Mutations in a helical minibinder against an FeS cluster biogenesis domain-containing protein

The binder covers a surface of the target, an FeS cluster biogenesis domain-containing protein, that is built mostly from loops, with contributions from strand and helical residues. The surface mixes acidic side chains with aromatic rings and methionines, and the 90-residue binder meets it through its first two helices and the loop between them. All structures and outcomes here are computed, by comparing predicted interfaces, and none is measured.

Target sequence: MQIHFDEGATEKIQPHLGDDKKLLLTFEDGVGPYSQHAMIHMQVQFSLNVVKASDPATDYDTEIDSNLGPILIKGYSQEDLNAHMNVHFNKTLNTLVLSGDGGDIDTNMGFIDFTEANGVRNNPAR

Starting design: SILTKKQLQIIGHKLYKVLRNTFKKYGITKFSEEQIELFRNFMAAFNEEEMELEVLQEILEEFIEKLRKLFPKKVVDEIARKMRGVMREN

Predicted starting complex, target first:
Amino acid sequence: MQIHFDEGATEKIQPHLGDDKKLLLTFEDGVGPYSQHAMIHMQVQFSLNVVKASDPATDYDTEIDSNLGPILIKGYSQEDLNAHMNVHFNKTLNTLVLSGDGGDIDTNMGFIDFTEANGVRNNPAR
Amino acid sequence: SILTKKQLQIIGHKLYKVLRNTFKKYGITKFSEEQIELFRNFMAAFNEEEMELEVLQEILEEFIEKLRKLFPKKVVDEIARKMRGVMREN
């Protein structure tokens, strides 16, 4: 499985990355420490998360390749993903769009940097 | 029997999909703060390190009864049937 981030998405995400960080793709089902915002409105939704390399992610047992480095997922969420995926940034709506082999997977994918003060609890619905 | 952390997470994921798909089927796409809090409290059970199946079944039945107070009978009856089906398969 692999994800390609386009130039617009890369510009939004890359400043948050670093050797002391790791990148997660979370299916927002309310399960695990980083799935807290998708319960609002219960739509099929993913979020891309930045956490410290030292932060717990034992539930994220599967790795996806990307042009921004490895991305960890909860392995059971693979059924909602595709072998080849893209993330593009919609400048008009200010949204990230996750798409795959069958079309759009999430047209308003979340992005949460949990290493920032405003990335934990009370983050508004995307 | 005792459910492991991994089994709880898989069951939780399946039960979440039952909720989402059933509400979507009936055109319920927005929820009150009380309804959201109910869903969050229910899903928290699936973040435990382990749980006896009997305890999870009790949590599920309590959740279903709380849903009956907040949603139409037809919607809750379908959720209950599908969730109990998930429990039997796992």

Each trial applies binder mutations to the best design so far, called the parent, and is judged against it.

Trial 1 combines H13I and R40V, and ranks far worse. In the parent, binder His13 on helix 1 rests against target Phe27 and Tyr76 and hydrogen-bonds to Asp29 and Glu79, while binder Arg40 on helix 2 lies against target Met39. The variant cannot be placed reliably on the target. Isoleucine offers neither a ring nor hydrogen bonds, which may matter, although the two mutations cannot be separated.

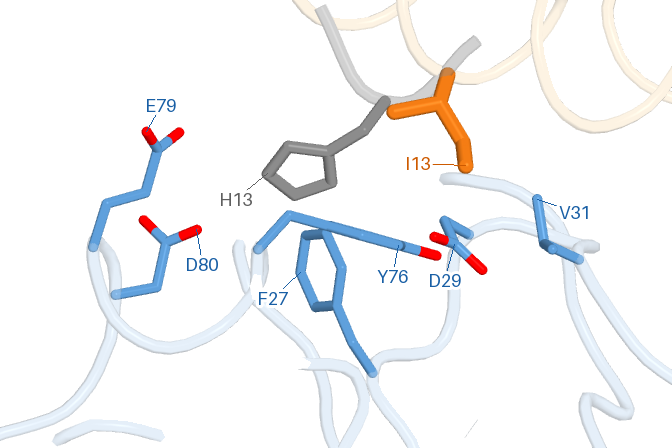
H13I near target Phe27, Asp29, Tyr76 and Glu79, with the old side chain in gray, the new one in orange and target residues in blue. Only one of the repeated predictions is pictured each time, with dashes for its possible hydrogen bonds; a bond that most other predictions lack is treated as absent in the text.

In trial 2, H13Q with K30Q is expected to give a much weaker binder, and no dependable complex emerges. Binder Lys30, in the loop, only grazes target His41, so suspicion falls on position 13. Glutamine can hydrogen-bond but lacks the flat ring that histidine sets against the target's aromatics.

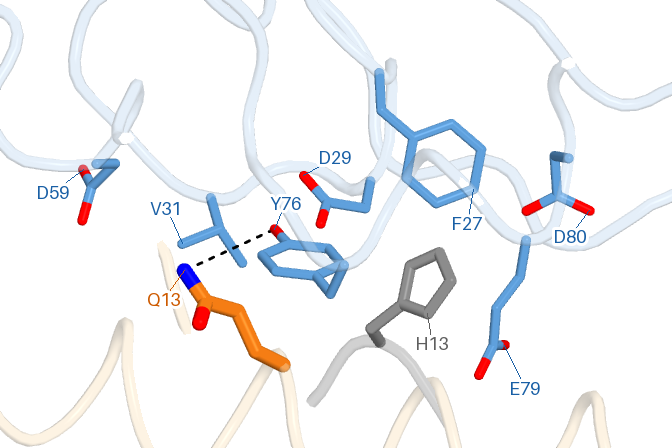
H13Q with target Phe27, Asp29, Tyr76 and Glu79.

Trial 3 introduces K6M, K17E, M43F and N47R, which are predicted to diminish binding sharply. The binding mode becomes uncertain. Binder Lys6 had formed a salt bridge with target Asp61, and binder Lys17 with target Glu79 and Asp80; the mutations remove one charge and reverse the other. On helix 2, bulkier residues replace binder Met43, against target Met39, and binder Asn47, which bonds to the backbone of target Gly30 and Gly32. Any of these could contribute.

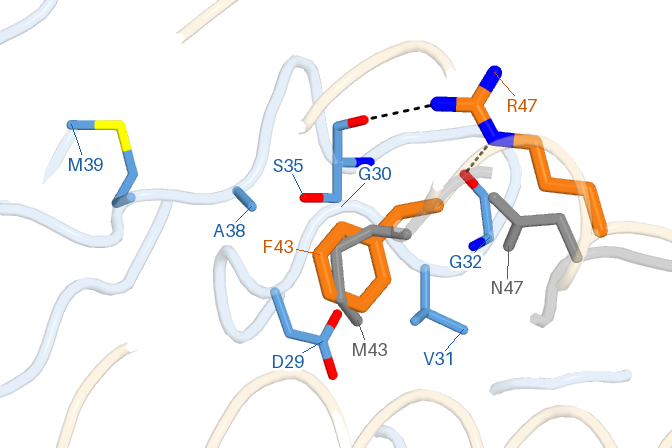
N47R and M43F with target Gly30, Gly32 and Met39.

Q9I and F46L, in trial 4, are expected to hurt badly and leave the binder's position unresolved. Binder Gln9 touches target Val31 and hydrogen-bonds to Asp59, a bond that isoleucine cannot make. Binder Phe46 has only marginal contact with target Val31, though shrinking it might disturb the binder's own packing.

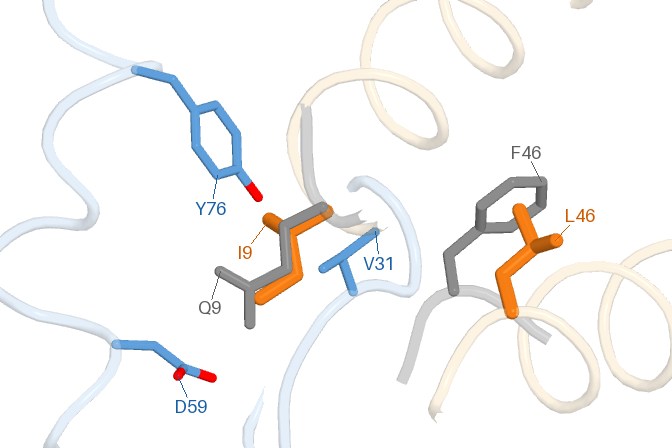
Q9I and F46L, laid onto the parent's pose, with target Val31, Asp59 and Tyr76.

Trial 5 exchanges two helix 1 residues through H13K and K17H, and ranks far worse, with no trustworthy placement. The binder loses its ring beside target Phe27 and Tyr76, and a mostly neutral histidine replaces the lysine paired with target Glu79 and Asp80. Having the same side chains one turn away apparently does not compensate.

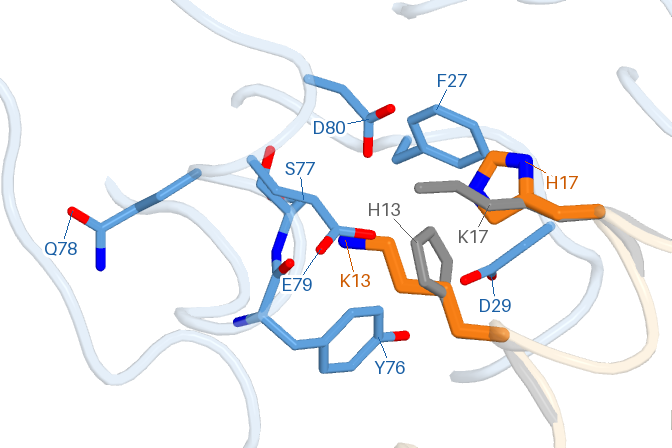
H13K and K17H, laid onto the parent's pose, with target Phe27, Tyr76, Glu79 and Asp80.

Trial 6 pairs K5R with R40M and is predicted to boost binding. Binder Arg5 keeps the lysine's salt bridge to target Asp59 and also lies against target Arg126. Their charges are alike, but arginines can stack, particularly beside a carboxylate. Binder Met40 brushes target Ala38, giving up the arginine's contact with Met39. Binder His13 now leans on target Glu79 and hydrogen-bonds to Asp80 rather than Asp29, while binder Ile10 and Tyr16 lose contact with target Tyr76 and Asp29, respectively. Neither mutation can be credited alone, and both pass into the new parent.

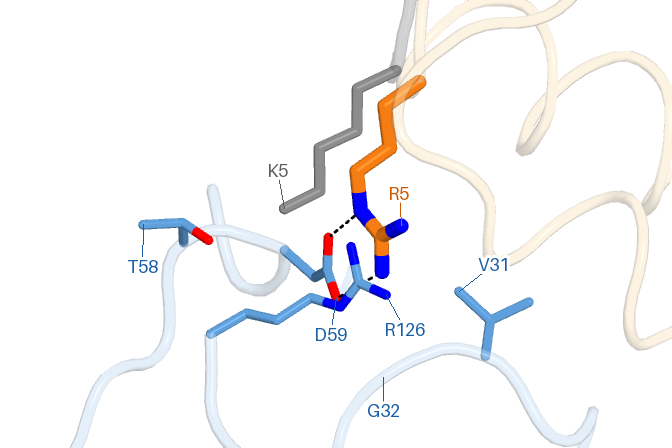
K5R with target Asp59 and Arg126.

With G12K, H13R, Y16I and I64L, trial 7 is expected to reduce affinity greatly. No reliable complex is found. Binder positions 12 and 64 make no steady contact, whereas binder Tyr16 spans target Phe27, Met39 and Met42. Removing its ring along with that of binder His13 plausibly strips helix 1 of much of its fit.

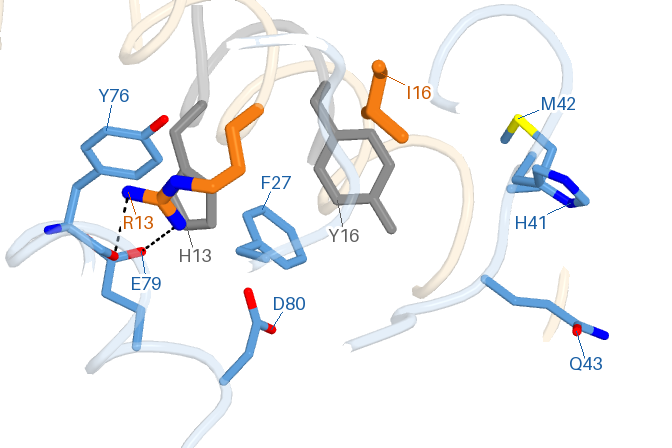
H13R and Y16I with target Phe27, Met42, Tyr76 and Glu79.

Trial 8, comprising R5K and F31D, ranks worse. Binder Lys5 retains the bridge to target Asp59 and hydrogen-bonds to Thr58, but leaves Arg126. Binder Phe31 had covered target His41 and Met42, and aspartate makes no lasting contact there. The binder shifts, its Leu19 parting from target Met42 and its Met43 moving from target Met39 to Ala38. A small charged residue probably suits this nonpolar patch poorly, though the reversion at position 5 may share the blame.

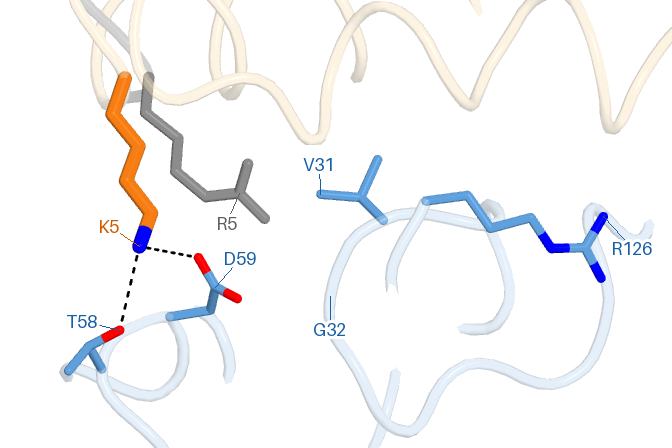
R5K with target Thr58, Asp59 and Arg126.

K17R and K30N, in trial 9, leave predicted binding about the same. Binder Arg17 bridges target Glu79 and Asp80, where the parent's lysine reaches only Glu79. Binder Asn30 loses a faint contact with target His41, and binder Ile36 gains one with target Ile40. Either basic residue seems acceptable at position 17, and the parent is retained.

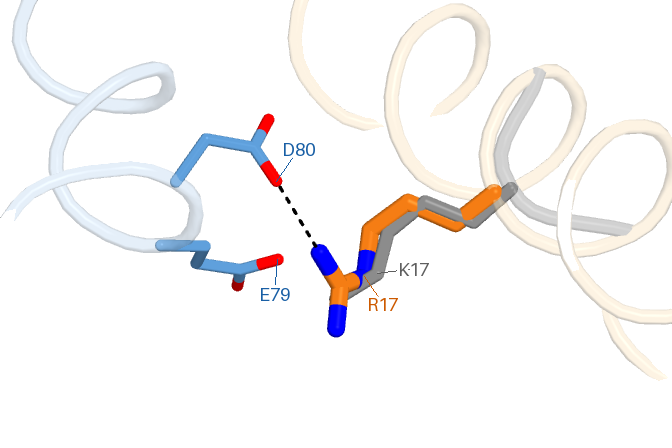
K17R with target Glu79 and Asp80.

Trial 10 makes R5F and T29M, and is expected to yield a far weaker binder. Binder Phe5 still lies against target Asp59 and Arg126 but cannot form a salt bridge, while binder Met29 merely skims target His41 and Met42. Binder Gln9 also leaves target Tyr76, and binder His13 switches its hydrogen bond from target Asp80 back to Asp29. The result suggests that bulk at position 5 is no substitute for positive charge.

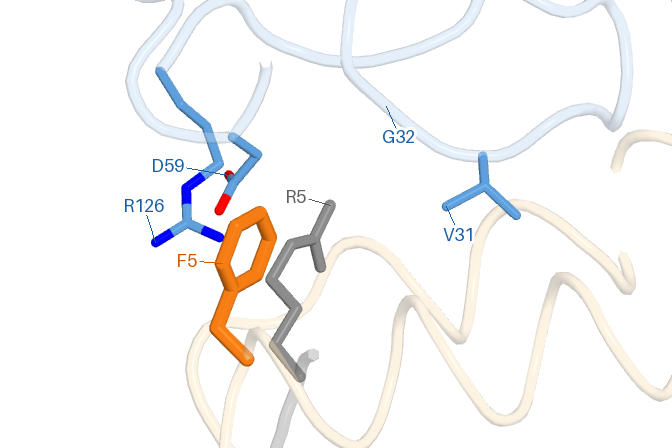
R5F with target Asp59 and Arg126.

In trial 11, R5I, F23Y, F31Y and M43K together rank far worse and give no credible binding mode. Isoleucine removes the charge facing target Asp59. The tyrosines add hydroxyls to the binder rings that contact target Met42, and lysine puts a charge against target Met39. Extra polarity beside these methionines may be costly, but its share is unknown.

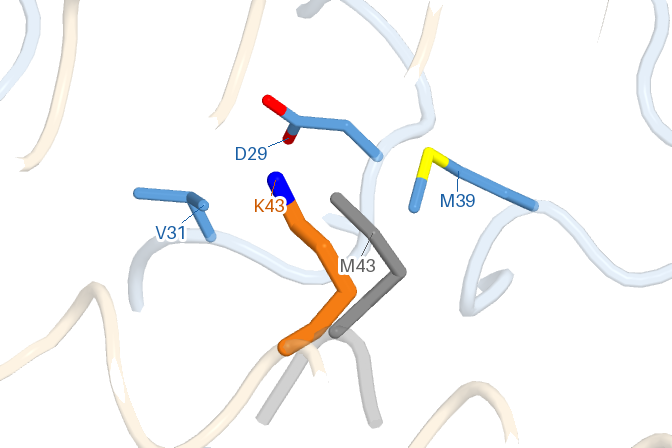
M43K with target Asp29, Val31 and Met39.

Trial 12 tests Q9Y with H13K, a pair predicted to diminish binding severely. The binder's placement is again doubtful. In this parent, binder Gln9 fits against target Val31 and Tyr76 while bonding to Asp59. Tyrosine may crowd that space, just as the neighbouring histidine ring is lost.

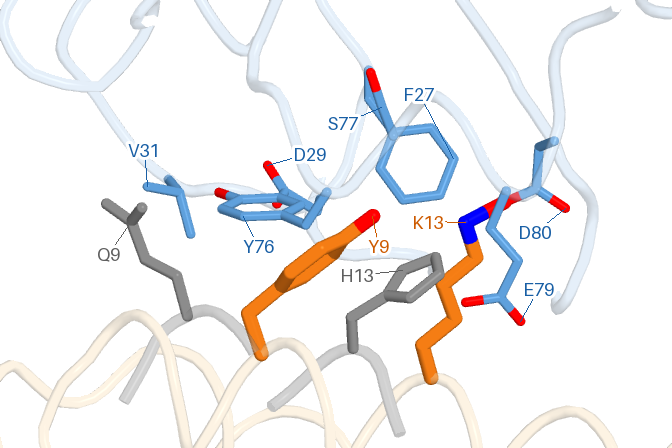
Q9Y and H13K with target Phe27, Val31, Tyr76 and Glu79.

R20W and N47E make up trial 13 and are expected to hurt greatly, with no well-defined complex. Binder Arg20 runs along target Met42 and Val44, where a rigid indole may not fit. Binder Asn47 touches target Val31 and bonds to the Gly32 backbone, and the longer glutamate could overshoot that site.

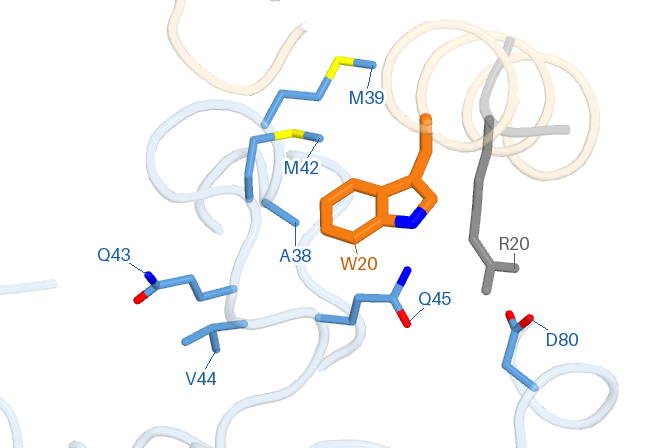
R20W with target Met42, Val44 and Asp80.

Trial 14 brings together R5K, L15M, A45V and K69G, and ranks far worse, without a reliable placement. Only binder position 5 contacts the target steadily, and lysine there bridged target Asp59 in earlier designs, so the contacts do not explain a drop this large. The other mutations may unsettle the binder's fold, for instance by putting glycine in helix 3.

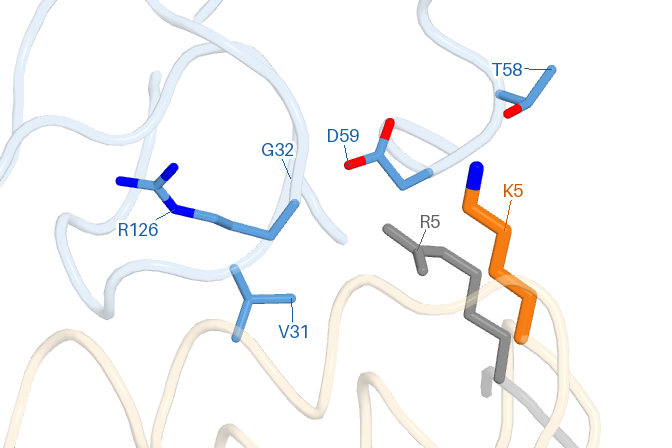
R5K with target Thr58, Asp59 and Arg126.

The K6E, H13R, Y16K and N47D variant of trial 15 is expected to have much lower affinity, and its binding mode is unresolved. It turns an acid toward target Asp61, removes both binder rings that meet target Phe27, and adds a charge beside target Val31 and Gly32. So many simultaneous changes say little about any one.

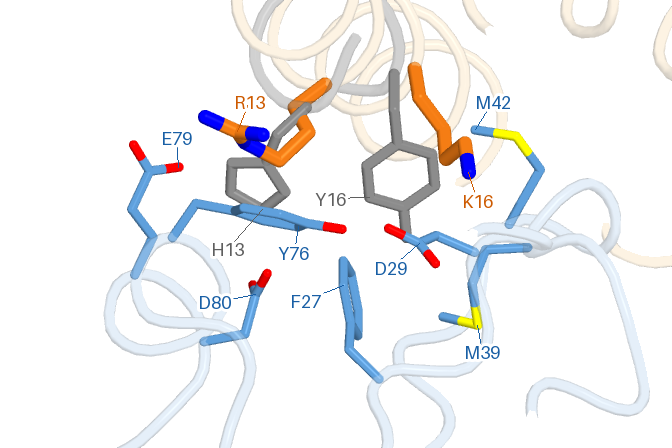
Y16K and H13R with target Phe27, Met39, Met42 and Tyr76.

Trial 16 combines K6E with E49D and is predicted to diminish binding. Binder Glu6 loses the lysine's salt bridge to target Asp61 and makes no steady contact. The parent's Glu49, in a loop, pairs with target Arg126, which the shorter aspartate hardly reaches. Losing both bridges is a likely explanation, though the complex can still be modelled.

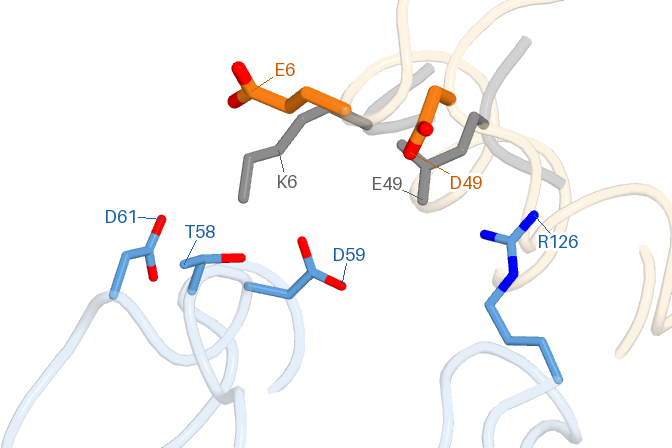
K6E and E49D with target Asp61 and Arg126.

Trial 17 introduces F31M, I36M, N47D and E49A, and ranks better. Binder Met31 keeps the contact with target Met42 and adds a backbone hydrogen bond to His41. Binder Met36 settles against target Ile40 and His41, where isoleucine only brushed the latter. Binder Asp47 preserves the contacts with target Val31 and Gly32 and gains a salt bridge and a backbone hydrogen bond with Arg126, despite lying near the like-charged Asp59. It thus appears to take over from binder Glu49, whose bridge the alanine gives up. No single mutation is isolated, and all four are kept.

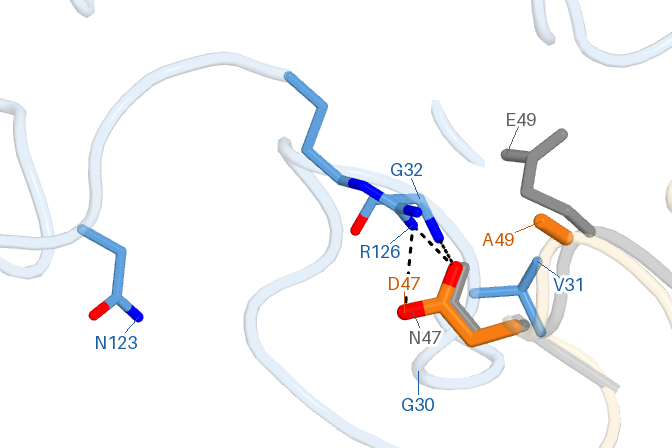
N47D and E49A with target Val31, Gly32 and Arg126.

This variant is the best overall. It carries K5R, F31M, I36M, R40M, N47D and E49A, ranks far better than the starting design, and has a confidently predicted interface.

Final design: SILTRKQLQIIGHKLYKVLRNTFKKYGITKMSEEQMELFMNFMAAFDEAEMELEVLQEILEEFIEKLRKLFPKKVVDEIARKMRGVMREN

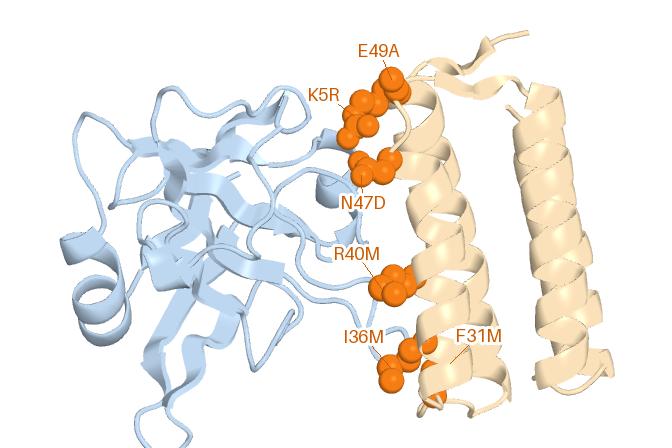
The final complex, with the target in pale blue, the binder in pale orange and side chains that differ from the start as orange spheres.

For this target, the predictions favor basic residues on helix 1 facing the acids: binder Arg5 at target Asp59, Lys6 at Asp61, lysine or arginine 17 at Glu79, and Arg20 at Asp80. Between them, they favor binder Gln9, His13 and Tyr16 over target Val31, Tyr76 and Phe27. Every variant lacking His13 ranks far worse, although each carries other mutations too. The target loop from Ala38 to Met42 is best met by nonpolar side chains, namely binder Phe23, Phe39 and methionines 31, 36, 40 and 43. Target Arg126 appears to want an acid within reach, which binder Asp47 supplies while holding the Gly32 backbone. The predictions argue against removing or reversing the basic charges on helix 1, giving up the rings at positions 13 and 16, and placing charged residues at 31 or 43, beside the target's methionines.